Side-chain edits in a nanobody modelled against a Roadblock/LC7 protein

A phenylalanine on the target's first helix offers a binder a broad, nonpolar ring, with a tyrosine and two valines along the same face. The target is a Roadblock/LC7 domain-containing protein from Nitrososphaerota. All structures and binding outcomes here come from a predictive model, not from measurement.

Target sequence: MEDYKSFLEVLMVSNKNIRFSAICSLDGELLFQKRREDVKELFSLEETKKQLNQTIESWKTRAEIKDKIGNPLYSVTSYEKIKRMTISIDSEHLLFISMDNKNDEVEMLKKIDMKNISALLDIGLTTS

Starting nanobody: ELQLVESGGGLVQAGGSLTVSCAASGFTVGDYAMGWSRQAPGKERELVAGILSDTEIIAADTVKGRFTISRDNAKNTLYLQMNSLKPEDTAMYYCARMDINRPRFLVRFYWGQGTQVTVSG

The predicted pose of the binder on its target:
Amino acid sequence: MEDYKSFLEVLMVSNKNIRFSAICSLDGELLFQKRREDVKELFSLEETKKQLNQTIESWKTRAEIKDKIGNPLYSVTSYEKIKRMTISIDSEHLLFISMDNKNDEVEMLKKIDMKNISALLDIGLTTS
Amino acid sequence: ELQLVESGGGLVQAGGSLTVSCAASGFTVGDYAMGWSRQAPGKERELVAGILSDTEIIAADTVKGRFTISRDNAKNTLYLQMNSLKPEDTAMYYCARMDINRPRFLVRFYWGQGTQVTVSG
Repeated sequence: MEDYKSFLEVLMVSNKNIRFSAICSLDGELLFQKRREDVKELFSLEETKKQLNQTIESWKTRAEIKDKIGNPLYSVTSYEKIKRMTISIDSEHLLFISMDNKNDEVEMLKKIDMKNISALLDIGLTTS
Repeated sequence: ELQLVESGGGLVQAGGSLTVSCAASGFTVGDYAMGWSRQAPGKERELVAGILSDTEIIAADTVKGRFTISRDNAKNTLYLQMNSLKPEDTAMYYCARMDINRPRFLVRFYWGQGTQVTVSG
């Protein structure tokens, strides 16, 4: 759909930390993708397709318990260098986002103790 | 009924300025994310600028510093002020309302008919 392609363009322009975004069907078909022009590709096309398929299969597994806790909405995986997001759109597609990890959440996790435990709930999708 | 009507396009010399307008009806422009895209012959449509919220304005790198998006809620109109125009800015300019509908998060853009901007020289 043209609107999904336009949406990815808006997404990429609105957040300069995003390295890569894509929309896939739940069948594993890559429909649209955008990459930041000045970013060296971390993964080959084959590696990217494998990672997307692994994510889609994990998504389907999470959805198996939807009658008890509802549909999965999104997931975030934070690596030392990048943050990845997977977001359900229109119930039939997934939005993938890969971005530079520039927030302090990794450093906060390294300093966990009882005096900062309540702040852990503030770790999320917020970036600085 | 939702309508977006662009106007103000025309022929302008390189280095010149032009403002295009988008009159909206059927909704209030201040309540929605709004934007401008353009399409040159033989090219894909591309984002030019957007007002995503009261605090978030975006613009493509190719137009930053030259183009300014704004809105006038009293006139229910979106504007694109284009300065320092170049021949490569020649395109059909489209206004859009950019929605994500809930609860299914459906992406839907509503487009106007476009207004032609031609930069010579």

Each chain is numbered sequentially, without an antibody scheme. Every variant is built on the baseline, the best design so far, and judged against it. Edited residues always belong to the binder.

1. What follows from leucine in place of Ile100 and threonine in place of Arg108, both in CDR3? Predicted affinity decreases, and the start remains the baseline. Ile100 rests against target Phe7, while Arg108 grazes target Asp3. The variant cannot be placed reliably, so a poorer fit against the ring or a lost charge attraction is only an inference.

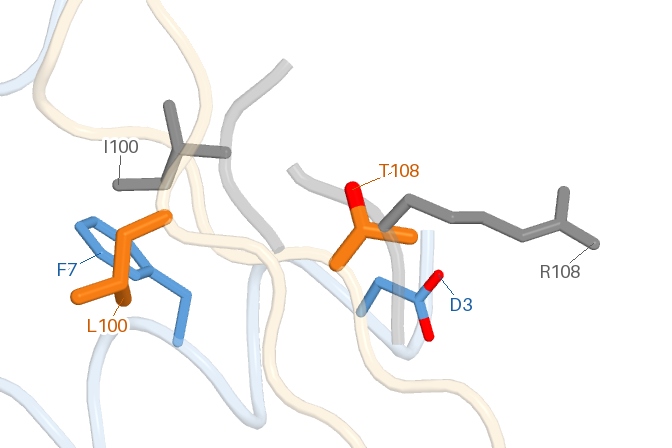
Leu100 and Thr108 near target Asp3 and Phe7, with old side chains gray, new ones orange and target residues blue. Here and below, any dashes link polar atoms that lie close in one sampled model; only those that persist from model to model count as bonds in the text.

2. How does the design fare with serine in place of Ile58 in CDR2 and glutamate in place of Arg108? It is strongly disfavored by the calculation, with no dependable pose. Ile58 covers target Val13 and Ser14, which a small polar serine probably cannot do. Glutamate may also repel target Asp3.

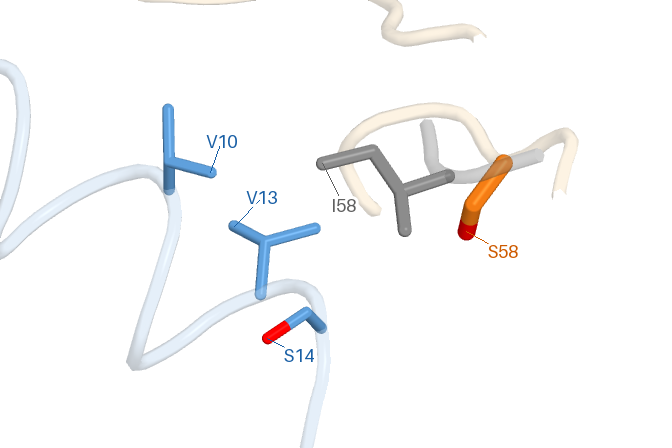
Serine in place of Ile58, near target Val10, Val13 and Ser14.

3. What about alanine in place of Leu52 and valine in place of Ala59 in CDR2, with tyrosine in place of Val107 in CDR3? These edits are predicted to weaken binding greatly. Leu52 meets target Val10, Ala59 skims target Val13, and Val107 lies against target Tyr4 and Phe7. Tyrosine may crowd those rings, but no trustworthy pose emerges to show it.

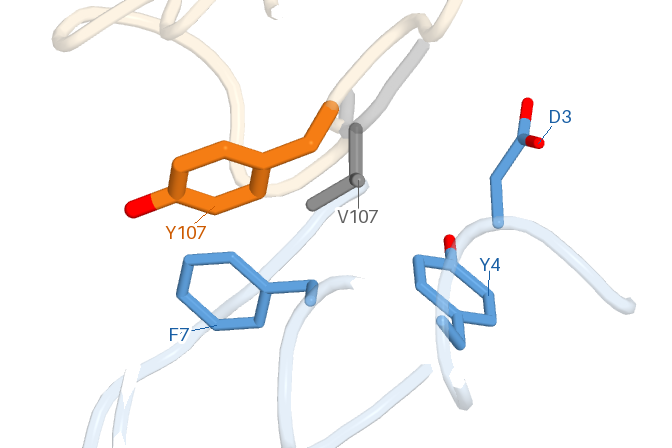
Tyrosine in place of Val107, near target Asp3, Tyr4 and Phe7.

4. What happens with leucine in place of Ala59 and, in CDR3, phenylalanine in place of Arg104? Predicted affinity increases, and this becomes the baseline. Arg104 makes a backbone hydrogen bond with target Asp90; in a shifted pose, Phe104 nestles among target Tyr4, Phe7, Ile89 and Ile117. Covering this nonpolar patch plausibly helps, as may a new salt bridge from binder Arg108 to target Asp3. Leu59 only brushes the target.

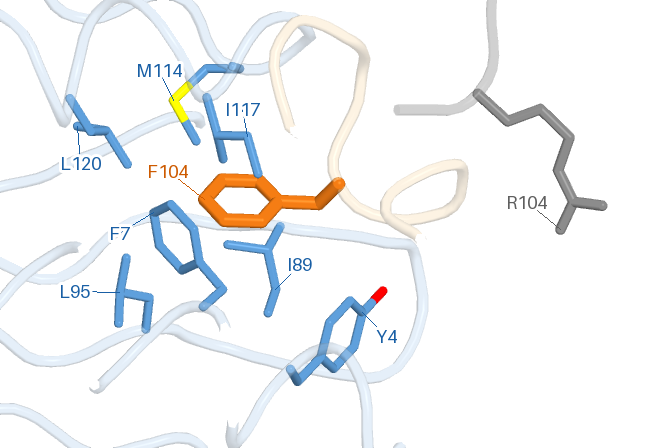
Phenylalanine in place of Arg104, near target Tyr4, Phe7, Ile89 and Ile117.

5. How does CDR3 respond to proline in place of Ile100, arginine in place of Phe104 and proline in place of Phe105? The variant is far inferior by the score. The binder moves, position 100 loses target Leu121, and position 104 leaves the nonpolar patch for target Asp90. Pro105 does reach target Ile87 and Ile89, but two prolines may distort the loop.

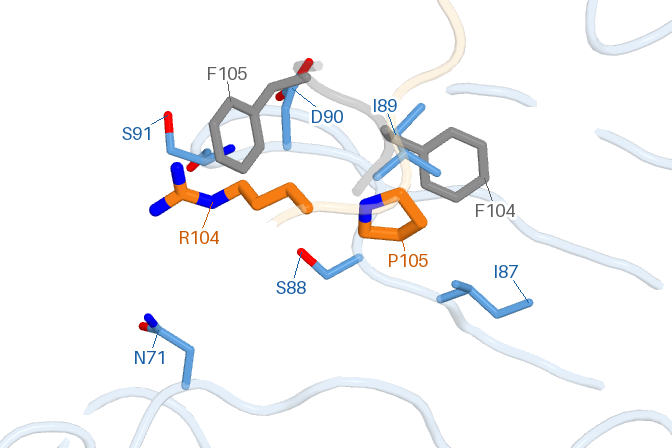
Arg104 and Pro105 edits near target Ile87, Ile89 and Asp90.

6. What results from arginine in place of both Pro103 and Phe104 in CDR3? Predicted affinity is about unchanged, and the baseline stays. Position 103 lets go of target Lys115, and Arg104 merely grazes target Tyr4. As the pose shifts, however, binder Phe105 settles on target Phe7 and Ile87, suggesting that one ring can stand in for its neighbor.

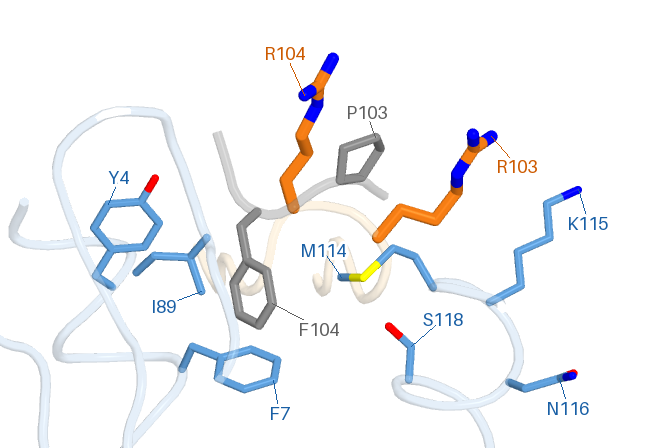
Arg103 and Arg104 edits near target Tyr4, Phe7 and Lys115.

7. What of tyrosine in place of Leu59, alanine in place of Pro103 and arginine in place of Phe104? The variant is roughly level by the score and is not kept. Position 59 stays marginal beside target Val13, Ala103 loses target Lys115, and Arg104 gives up most of the ring's packing. Binder Phe105 again moves onto target Phe7, which may compensate.

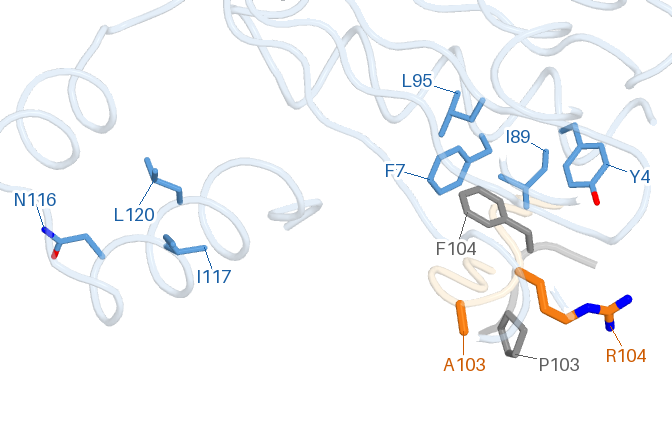
Ala103 and Arg104 edits near target Tyr4, Phe7 and Ile89.

8. What is the effect of aspartate in place of Arg102 and lysine in place of Phe109, both in CDR3? Predicted affinity decreases sharply, and the pose is uncertain. Arg102 shares a backbone hydrogen bond with target Ile117, and Phe109 spans target Asp3, Ser6, Phe7 and Val10. Charged lysine seems a poor cover for that helix face, though either edit could be responsible.

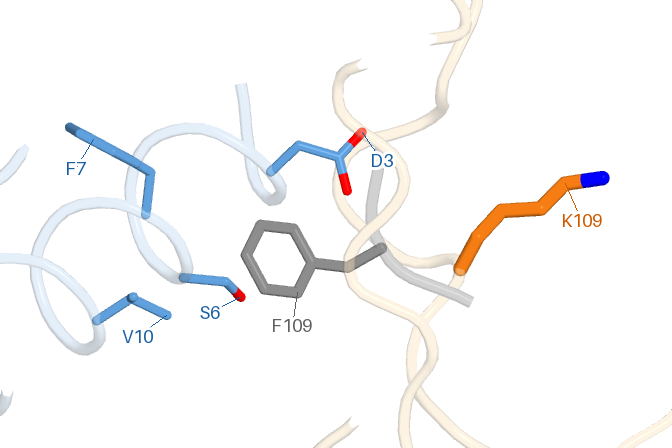
Lysine in place of Phe109, near target Asp3, Ser6, Phe7 and Val10.

9. How do leucine in place of Phe104, arginine in place of Val107 and tryptophan in place of Phe109 perform? They are heavily disfavored by the calculation, which finds no reliable pose. Three nonpolar contacts change together: Phe104 on the patch, Val107 on target Ile117 and Phe109 on the helix. Altered shapes and the cost of burying a charge could both contribute.

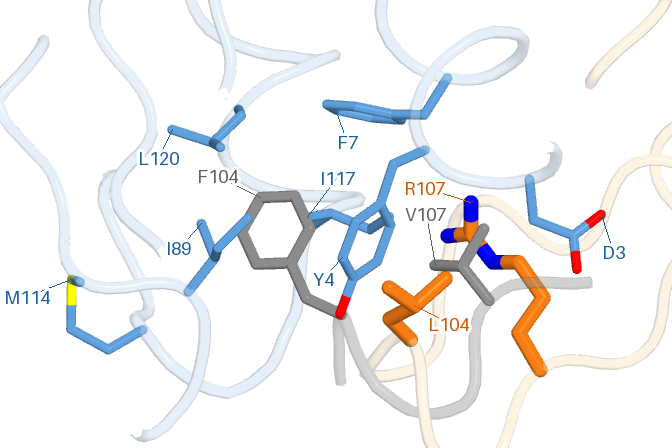
Leu104 and Arg107 edits near target Tyr4, Phe7 and Ile117.

10. What comes of arginine in place of both Leu52 and Pro103, with lysine in place of Leu106 in CDR3? The edits are predicted to strengthen binding, and all enter the baseline. Position 52 trades a glancing contact with target Val10 for packing against target Leu125, which binder Ile58 and Ile100 also reach in the shifted pose. Lys106 lies against target Asp3 and Tyr4, where leucine had no steady partner, and its charge may suit the aspartate. These gains apparently outweigh looser contact at position 103 and binder Phe109's loss of target Asp3 and Phe7.

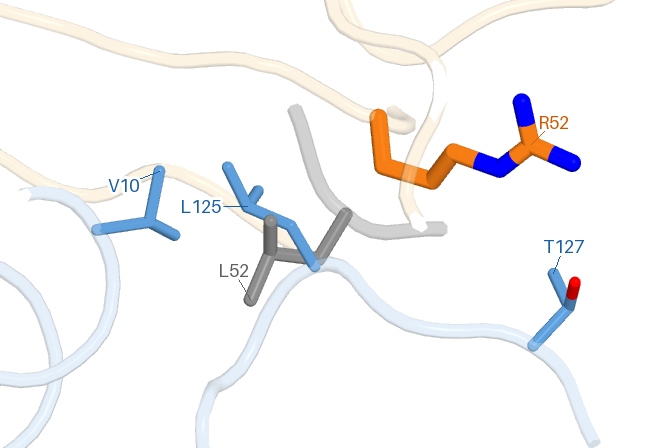
Arginine in place of Leu52, near target Val10, Leu125 and Thr127.

11. What happens with proline in place of Ile51 and asparagine in place of Ile58 in CDR2, plus leucine in place of Arg102? The variant is far inferior by the score and has no settled pose. Ile51 only skims target Leu125, but Ile58 covers target Val13, Ser14 and Leu125, and Arg102 hydrogen-bonds to target Ser118 and Thr126. Lost packing, lost polar contacts and backbone strain from proline are all plausible causes.

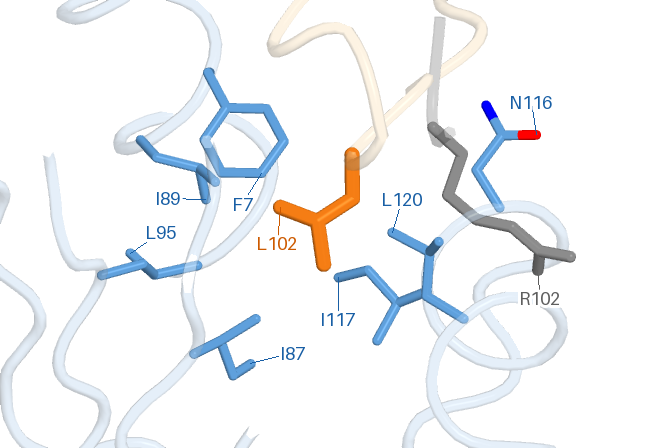
Leucine in place of Arg102, with target Phe7, Asn116 and Ile117.

12. How does the design respond to leucine in place of Arg52, tyrosine in place of Leu59 and threonine in place of Lys106? Predicted affinity decreases. Thr106 keeps target Asp3 and Tyr4, and Tyr59 gains a backbone hydrogen bond with target Lys16. However, Leu52 returns to target Val10, and binder Ile58 and Ile100 release target Leu125, which may explain the decline.

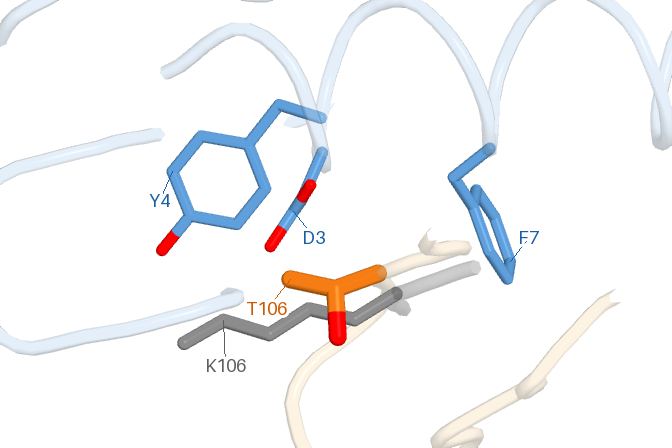
Threonine in place of Lys106, near target Asp3, Tyr4 and Phe7.

13. What about histidine in place of Arg102, leucine in place of Phe104 and arginine in place of Phe105? They are predicted to weaken binding severely, leaving no credible pose. In this baseline Phe104 hardly meets the target, whereas Phe105 sits among target Phe7, Ile87, Ile89, Leu95 and Ser118. A charge in that largely nonpolar pocket is probably costly, and Arg102's hydrogen bonds may be lost too.

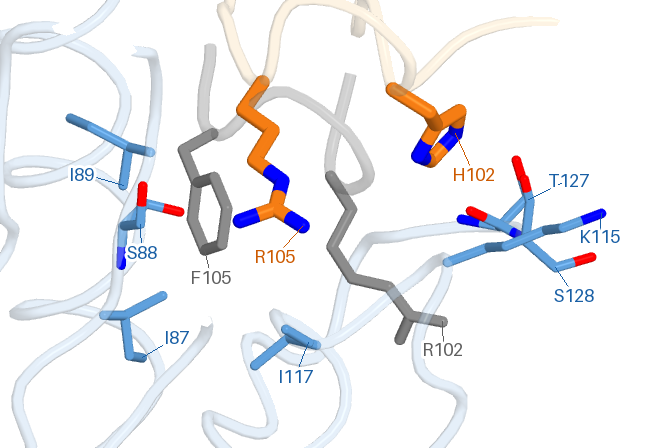
His102 and Arg105 edits near target Ile87, Ile89 and Ile117.

14. What follows from leucine in place of Ile58, glutamate in place of Phe104 and alanine in place of Val107? Predicted affinity decreases steeply. Leu58 slides from target Ser14 and Leu125 toward Met12, and Glu104 finds no steady partner. Ala107 loses valine's contact with target Val10 and its backbone hydrogen bond with target Asp3. Binder framework residue Leu47 also leaves the helix, suggesting a widely disturbed fit.

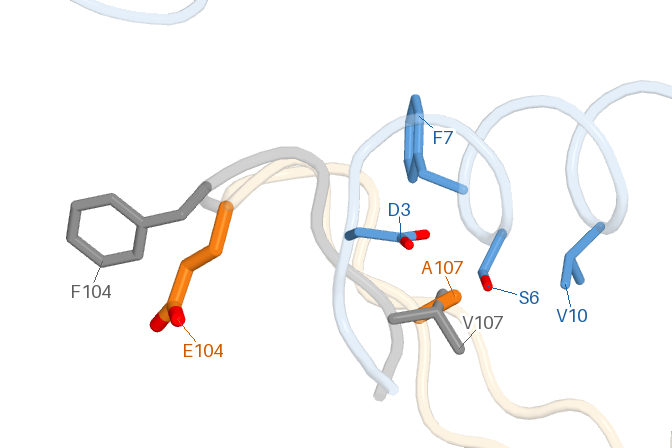
Glu104 and Ala107 edits with target Asp3, Ser6, Phe7 and Val10.

15. How do leucine in place of Gly50 in CDR2 and isoleucine in place of Val107 fare? The pair is strongly disfavored by the calculation. Gly50 grazes target Leu125, whereas Leu50 brushes target Val10, Ser14 and Leu121. Ile107 lies on target Tyr4 and Phe7 without the backbone bond to Asp3. Added bulk at either position may push the binder into its altered pose.

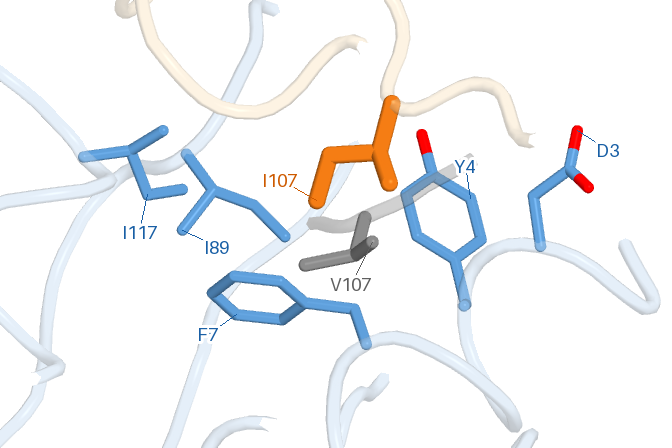
Isoleucine in place of Val107, near target Asp3, Tyr4 and Phe7.

16. What results from leucine in place of Arg52, tryptophan in place of Phe105 and lysine in place of Arg108? The variant is inferior by the score. Trp105 retains most pocket contacts, and Lys108 skims target Asp3 as arginine does. As in variant 12, Leu52 comes with lost packing on target Leu125 and a lost bond from binder Arg102 to target Ser118. This implicates position 52 without isolating it.

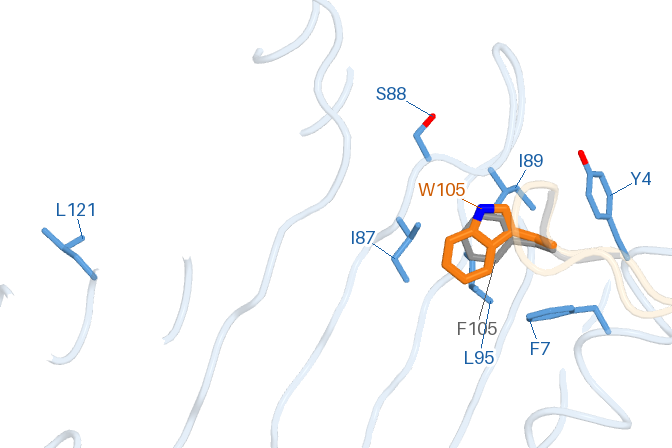
Tryptophan in place of Phe105, near target Phe7, Ile87, Ile89 and Leu95.

17. What is the effect of asparagine in place of Glu56 in CDR2 and tyrosine in place of Phe105? The edits are predicted to weaken binding greatly. Asn56 sits more firmly on target Leu125 than glutamate does, but the pose changes and Tyr105 leaves the pocket for target Asp90. Its hydroxyl is probably hard to bury among nonpolar side chains.

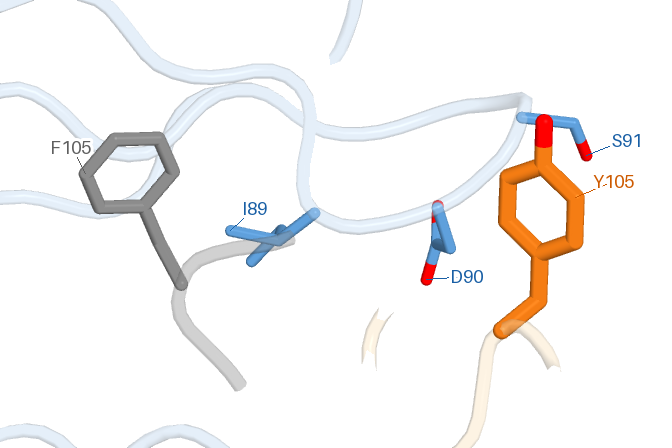
Tyrosine in place of Phe105, near target Ile89, Asp90 and Ser91.

18. What happens with alanine in place of both Glu56 and Leu59, and arginine in place of Phe104? The variant is superior by the score and becomes the baseline. All three positions touch the target only lightly before and after, so their contacts do not explain the result. The benefit may be indirect: binder Met98, Phe105 and Arg108 gain packing against target Leu125, Tyr4 and Asp3, respectively.

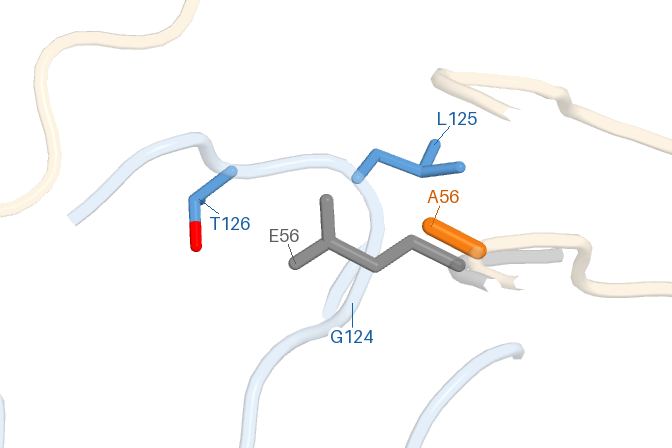
Alanine in place of Glu56, near target Gly124, Leu125 and Thr126.

Variant 18 is the best overall, with predicted affinity far above the start and a confidently modelled interface. It differs from the start by carrying Arg52, Ala56, Arg103 and Lys106.

Final nanobody: ELQLVESGGGLVQAGGSLTVSCAASGFTVGDYAMGWSRQAPGKERELVAGIRSDTAIIAADTVKGRFTISRDNAKNTLYLQMNSLKPEDTAMYYCARMDINRRRFKVRFYWGQGTQVTVSG

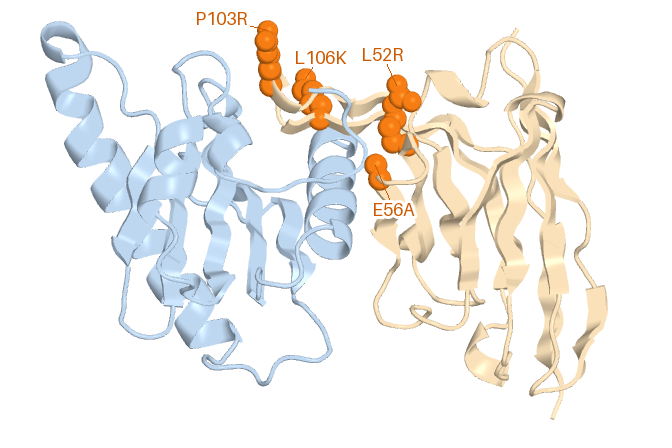
The whole final complex, with the target pale blue, the binder pale orange and side chains that differ from the start as orange spheres.

Since every variant combines edits, preferences at single positions are inferred. The predictions favor phenylalanine at binder position 105, in the pocket around target Phe7, Ile87, Ile89 and Leu95; with that filled, position 104 needs no ring. Along the target's first helix, they favor compact Val107, aromatic Phe109 and branched Ile58, supported by the unedited framework residues Leu47 and Glu44. They also favor binder Arg52, Ile58 and Ile100 around target Leu125, Arg102 beside target Ser118, and positive side chains at 106 and 108 near target Asp3.

The predictions disfavor designs that put a charge or hydroxyl at binder position 105, resize Val107, replace Ile58, Arg102 or Phe109, or add prolines to the binding loops.